Designing a nanobody against a DUF488 protein

How does a binder hold a surface where greasy side chains, charges of both signs and exposed backbone lie side by side? That is the problem at this site on a DUF488 domain-containing protein from unclassified Candidatus Rokubacteria. All structures and binding effects described here are computed, not measured.

Target sequence: MIRTKRIYEPGQIQDGNRVLVMRLWPRGIRKETVDLWLRDLGADPANIKAWKAGRLEWPEMRRRYLAGLRRPEAQASLAKLRALARLGRVTLLCSCEDETRCHRGLLKQALNRAPRRTQKHAGGTDP

Starting nanobody: QVQLQESGGGLVQAGGSLRVSCAASGRSIRDYPTAWFRQAPGKEREFLAAMFRTGVTEYGDSVRGRFTISRDYAKNSVDLQLDGLRPEDTAVYYCAAAHVLLSTYSAENFAYWGQGTQVTVSS

This is the structural model for those sequences.
Amino acid sequence: MIRTKRIYEPGQIQDGNRVLVMRLWPRGIRKETVDLWLRDLGADPANIKAWKAGRLEWPEMRRRYLAGLRRPEAQASLAKLRALARLGRVTLLCSCEDETRCHRGLLKQALNRAPRRTQKHAGGTDP
Amino acid sequence: QVQLQESGGGLVQAGGSLRVSCAASGRSIRDYPTAWFRQAPGKEREFLAAMFRTGVTEYGDSVRGRFTISRDYAKNSVDLQLDGLRPEDTAVYYCAAAHVLLSTYSAENFAYWGQGTQVTVSS
């Protein structure tokens, strides 16, 4: 099962593979505290800036983030996360304080879902 | 700083097996994700296998099912067992270590390298 944690919380052995999902490396974090850095699953910095400035509402931020996951490099990173999750615990990390308003929460929901949970996506391809 | 030294290369017949070893010094291999690469003359370094700090392994498509990465904490080493060798496996084999793994296993993403060990597979 995939879990989430804020990158600034202490790492624990029960975190399993610690996977950073940010476009830029967070300030003050040593590389040794992260096992895998998947930049392509980070939120777009321009959208983060707009969200923090109040120029972007959460539903639109969410929609843009999920749309961005369709890129081939993001899909490759998702496949890698799914493979890791089959082998053991995975903890997704980012700097956001509120998991319910953060891309790591969206990833957790998407990746903990069984392959048959996406009913509207049962056909498997974008038009 | 971790220092890496490969050994175990040599000449082997096609279909044969060989084990290459990467001895680490200065730091424990527990502290680093590690990988094996190879480089044939005139080619770029090719990713073969990675060992996560947690013990998870990944393999390049060209060697999946034939090569096996493992580590030995007592010897502070990361080894690569090479089975089913073919002439196209002839290359210098390099051990590498990183502070963190990235989405791809490009050679520039690894901070520490050994000097390499030659593997030559005759037909």

Numbering runs sequentially along each chain, without an antibody scheme. In the starting model, the binder's CDR2 meets target N17, E32, D35, L36 and the helical residues K80, L84 and L87. Its CDR3 follows the target from K31 to W37 and also reaches K80. Each variant edits the current lead, initially this starting design.

How does R53A, in CDR2, affect recognition of the target?

Prediction: Recognition suffers badly. Binder R53 forms a salt bridge with target D35, rests against E32 and hydrogen-bonds to its backbone. Alanine has neither the reach nor the charge for this, which probably explains why no reliable pose emerges.

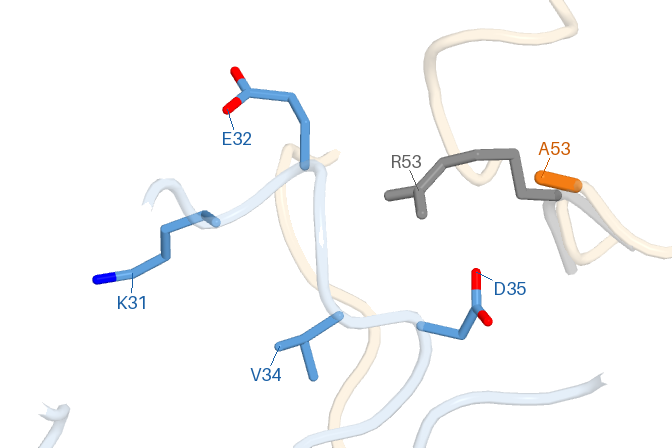
R53A overlaid on the earlier pose, with the old side chain gray, the new one orange and target K31, E32, V34 and D35 blue. Throughout, dashed lines are the polar contacts of just the one model drawn; the description keeps to bonds found in a majority of the models.

Does L101F, in CDR3, leave affinity intact?

Prediction: Computed affinity actually increases, and this variant becomes the current lead. Both residues make backbone hydrogen bonds with target D35 and W37. Elsewhere, binder F52 trades contact with target L36 for N17, and binder S103 loses a backbone hydrogen bond to target K80. These shifts do not clearly explain the gain.

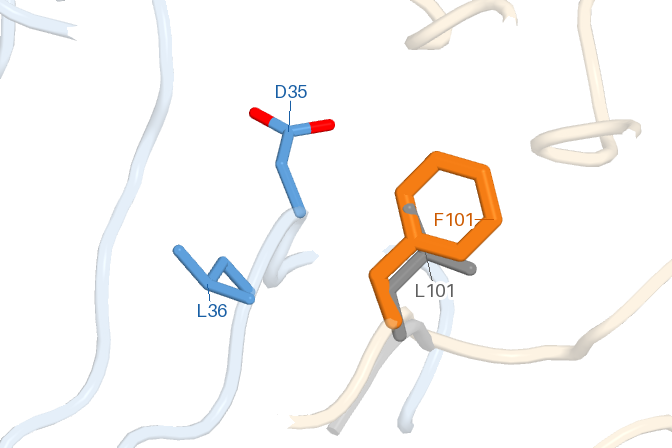
L101F beside target D35 and L36.

Does the F52V variant show enhanced affinity over the current lead?

Prediction: No, expected affinity is greatly diminished. In CDR2, binder F52 lies against target N17 and L84. With valine the complex cannot be modelled confidently, perhaps because its short branches cannot span the space the ring fills.

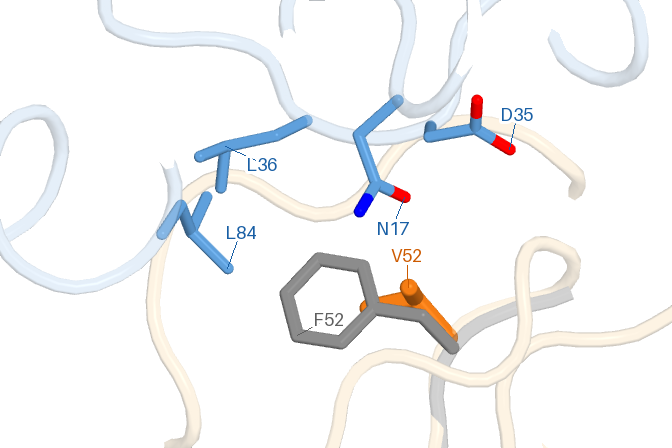
F52V overlaid on the earlier pose, near target N17, D35, L36 and L84.

What does V100E do to recognition?

Prediction: Recognition falls sharply. Binder V100, in CDR3, nestles among target K31, V34, D35 and L36, whereas glutamate yields no dependable pose. The likely cost is partly burying a negative charge near the acidic D35.

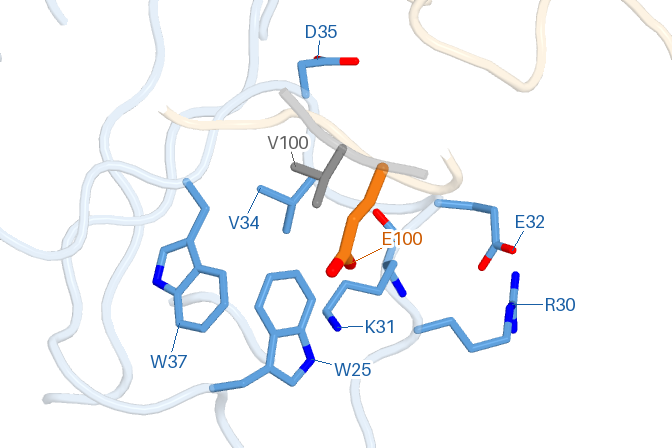
V100E overlaid on the earlier pose, among target W25, R30, K31, E32, V34, D35 and W37.

Is affinity preserved with L102P, in CDR3?

Prediction: No, modelled affinity drops steeply. Binder L102 leans on target W37, while proline only grazes L36, W37 and K80. Binder F52 also loses target N17. New contacts do not compensate: binder V100 reaches target W25, and binder S103 touches L38 and pairs with the W37 backbone. Proline's rigid ring may strain this stretch of the loop.

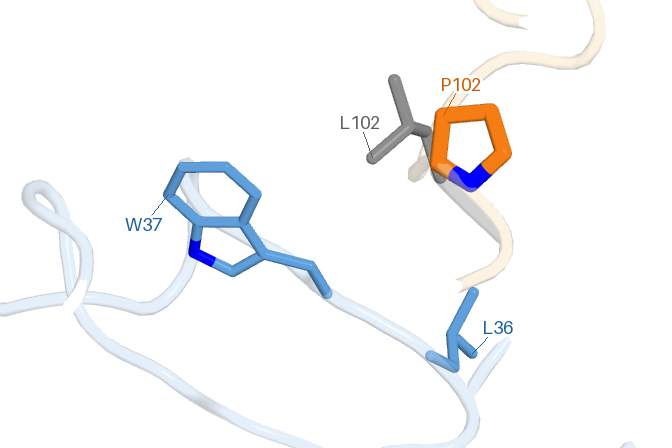
L102P beside target L36 and W37.

Does Y105L bind more tightly than the current lead?

Prediction: No, it is expected to bind far more weakly. Binder Y105, in CDR3, hydrogen-bonds to target K80. The leucine variant has no trustworthy pose, plausibly because it lacks the hydroxyl, although losing the ring could also matter.

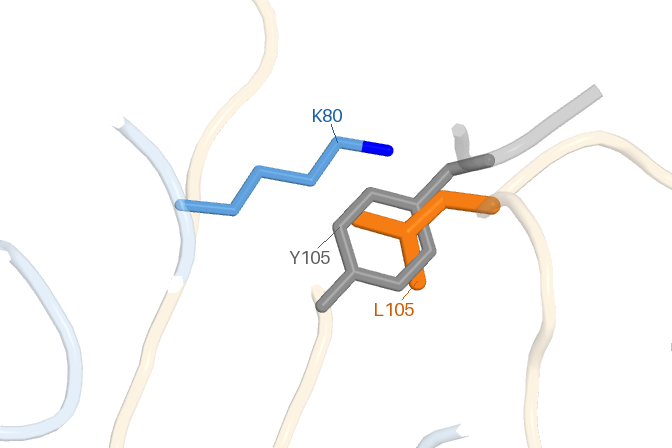
Y105L with target K80.

How does recognition respond to V100D?

Prediction: It suffers severely. Valine's fit against target K31, V34, D35 and L36 gives way to an uncertain placement of the binder. Aspartate is closer to valine in size than glutamate is, so charge or polarity seems a likelier problem than length.

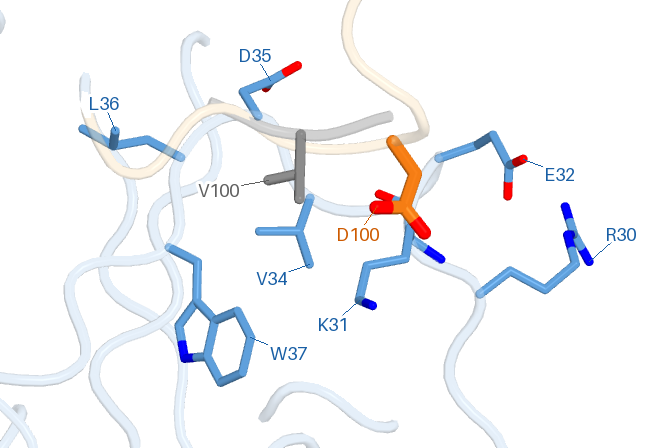
V100D overlaid on the earlier pose, among target R30, K31, E32, V34, D35, L36 and W37.

Does P33G, in CDR1, leave affinity unchanged?

Prediction: No, computed affinity rises, and the current lead now carries both P33G and L101F. Neither proline nor glycine here keeps a steady contact with the target, so contacts do not explain the result. A more flexible backbone might help the neighbouring loops settle.

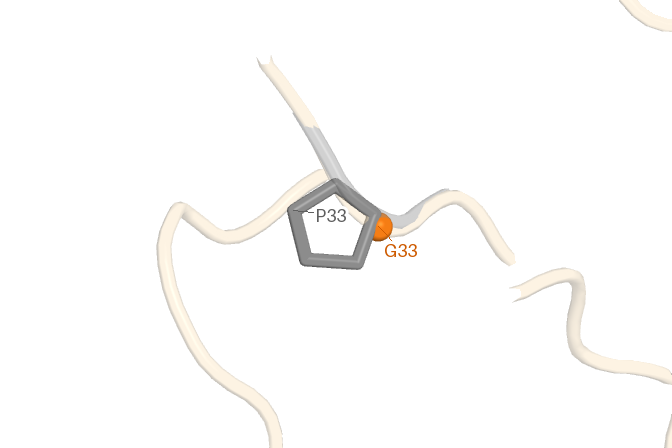
P33G, with no target residue close enough to be drawn.

Does T54D improve on the current lead's affinity?

Prediction: No, expected affinity is much lower. Binder T54, in CDR2, touches target N17 and hydrogen-bonds to it. Aspartate gives no convincing pose, possibly because it replaces a hydroxyl and a methyl group with a charge that target D35 could repel.

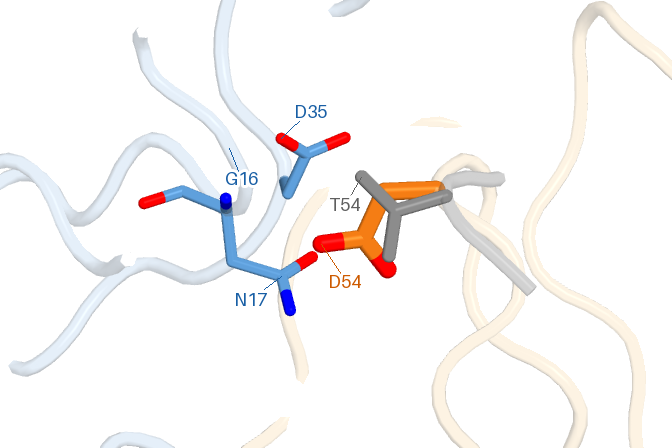
T54D overlaid on the earlier pose, near target G16, N17 and D35.

What is the effect of L102G on recognition?

Prediction: Recognition looks essentially the same, so the current lead stays. Leucine's contact with target W37 dwindles to a light brush with L36, W37 and K80. That side-chain contact apparently contributes little.

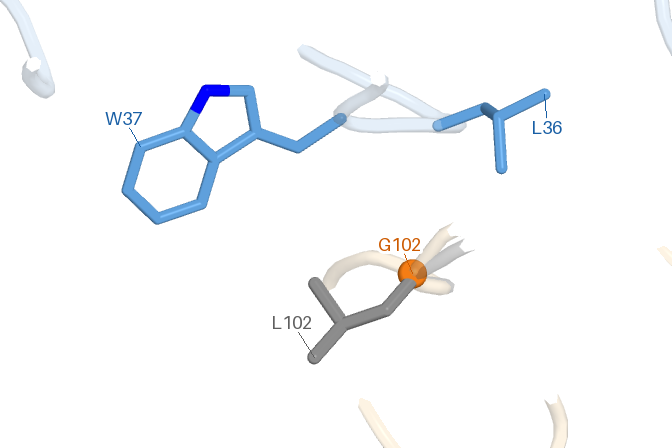
L102G beside target L36 and W37.

Does L102A leave affinity intact?

Prediction: Yes, modelled affinity holds, though the edit is not kept. Alanine only skims target L36, W37 and K80, where leucine rests on W37. Its methyl group offers no evident advantage over glycine.

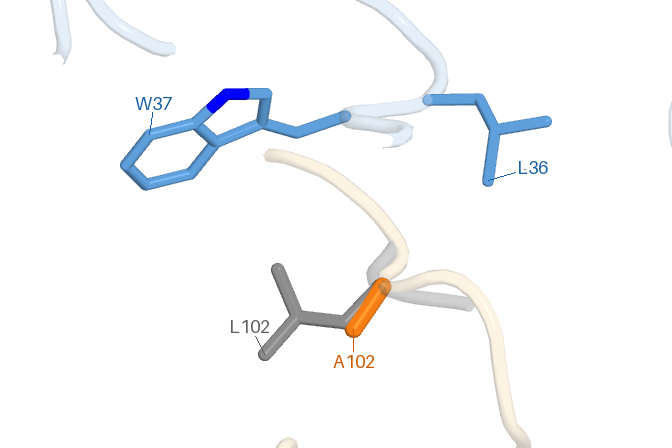
L102A beside target L36 and W37.

Does L102S show enhanced affinity over the current lead?

Prediction: No, computed affinity is comparable, and leucine remains. Serine also gives up the packing against target W37 for marginal contact with L36, W37 and K80. Since small polar and nonpolar residues are tolerated, proline's earlier penalty probably reflects its backbone constraints, although it was tested without P33G.

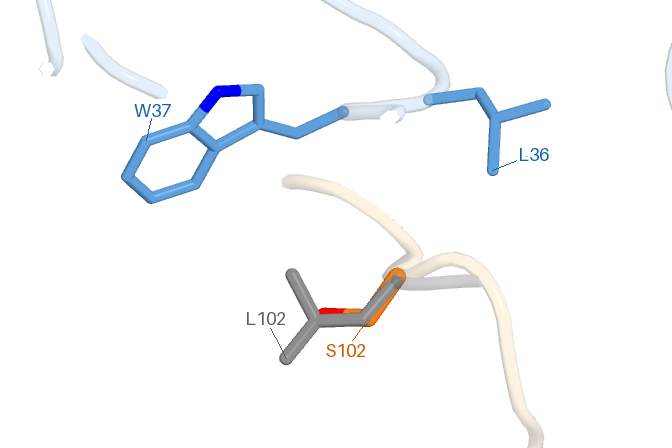
L102S beside target L36 and W37.

How well does the binder recognise the target after F101V?

Prediction: Far less well. Binder F101 pairs its backbone with target D35 and W37, but valine leaves the binding mode unresolved. Valine has the same backbone groups, which suggests that side-chain size or shape helps support the pairing.

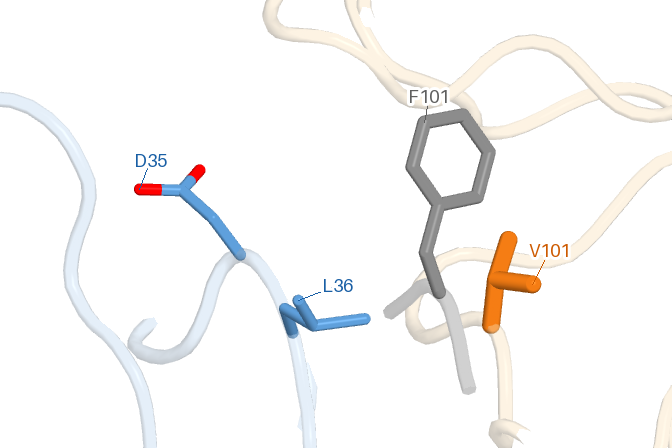
F101V with target D35 and L36.

Is affinity maintained with R53Y?

Prediction: No, expected affinity falls a long way, and no reliable pose is found. Tyrosine is large and can hydrogen-bond, but it cannot reproduce arginine's salt bridge to target D35 and may miss the E32 backbone. Together with R53A, this points to a need for charge and reach.

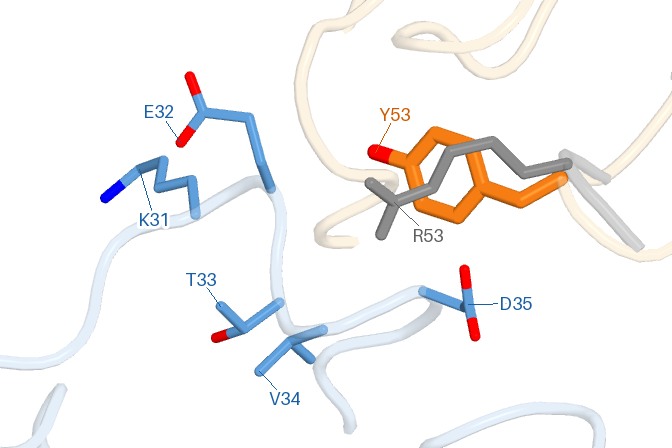
R53Y overlaid on the earlier pose, near target K31, E32, T33, V34 and D35.

Does F101L, which restores the starting residue, raise affinity above the current lead's?

Prediction: No, modelled affinity is greatly reduced. The backbone bonds to target D35 and W37 persist. Binder F52 even regains target L36, and binder L102 and S103 gain backbone hydrogen bonds to target K80. The contacts do not account for the loss, but the preference for phenylalanine holds with or without P33G.

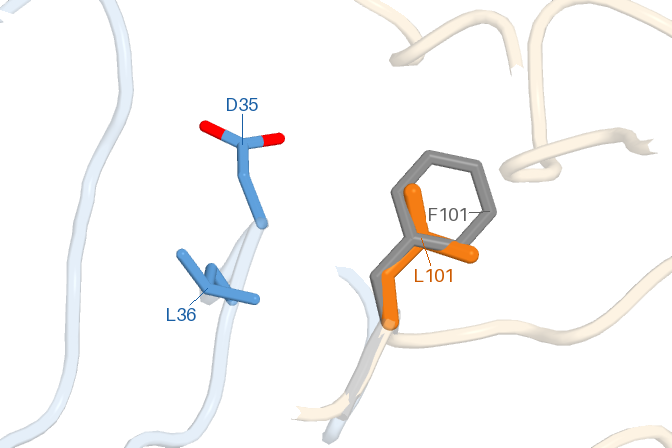
F101L beside target D35 and L36.

What does F101Q mean for recognition?

Prediction: Recognition deteriorates greatly. The backbone pairing with target D35 and W37 can no longer be modelled with confidence. Flexible, polar glutamine joins leucine and valine in falling short, suggesting that the broad aromatic ring matters.

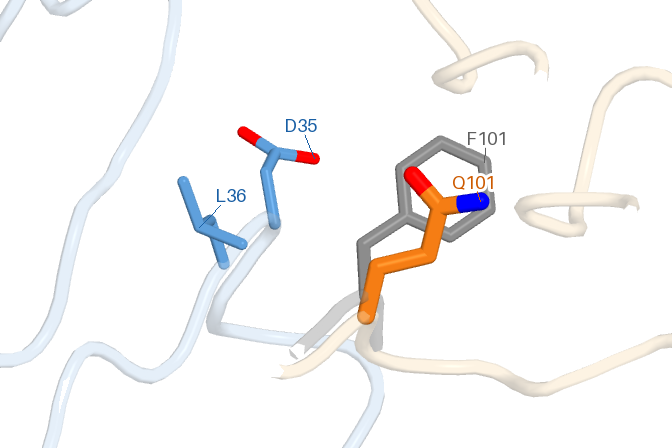
F101Q with target D35 and L36.

The best design overall carries P33G and L101F, and is predicted to bind far better than the starting nanobody, with a confidently modelled interface.

Final sequence: QVQLQESGGGLVQAGGSLRVSCAASGRSIRDYGTAWFRQAPGKEREFLAAMFRTGVTEYGDSVRGRFTISRDYAKNSVDLQLDGLRPEDTAVYYCAAAHVFLSTYSAENFAYWGQGTQVTVSS

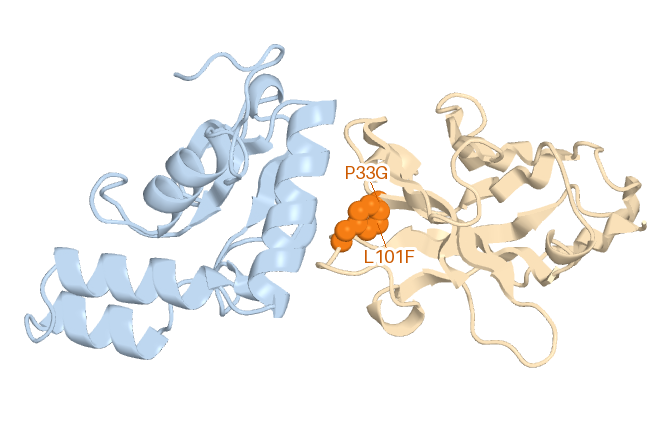
The final complex, with the target pale blue, the binder pale orange and the changed residues G33 and F101 as orange spheres.

What, then, does this target want from a binder? In CDR3, the predictions favor a compact nonpolar V100 against the target's K31 and V34 to W37, and an aromatic F101 whose backbone pairs with target D35 and W37. They also favor Y105 as a hydrogen-bond partner for target K80. In CDR2, they favor the ring of F52 against target N17 and L84, a long, positive R53 facing D35, and a small, neutral, polar T54 at N17. Binder V56, E58 and H99 also make contact but are untested.

Away from the contacts, the predictions prefer glycine to proline at binder position 33. Position 102 accepts leucine, glycine, alanine or serine. The changes to avoid are acids at 54 or 100, proline at 102, and replacements that remove the charge at 53 or the aromatic side chains at 52, 101 and 105.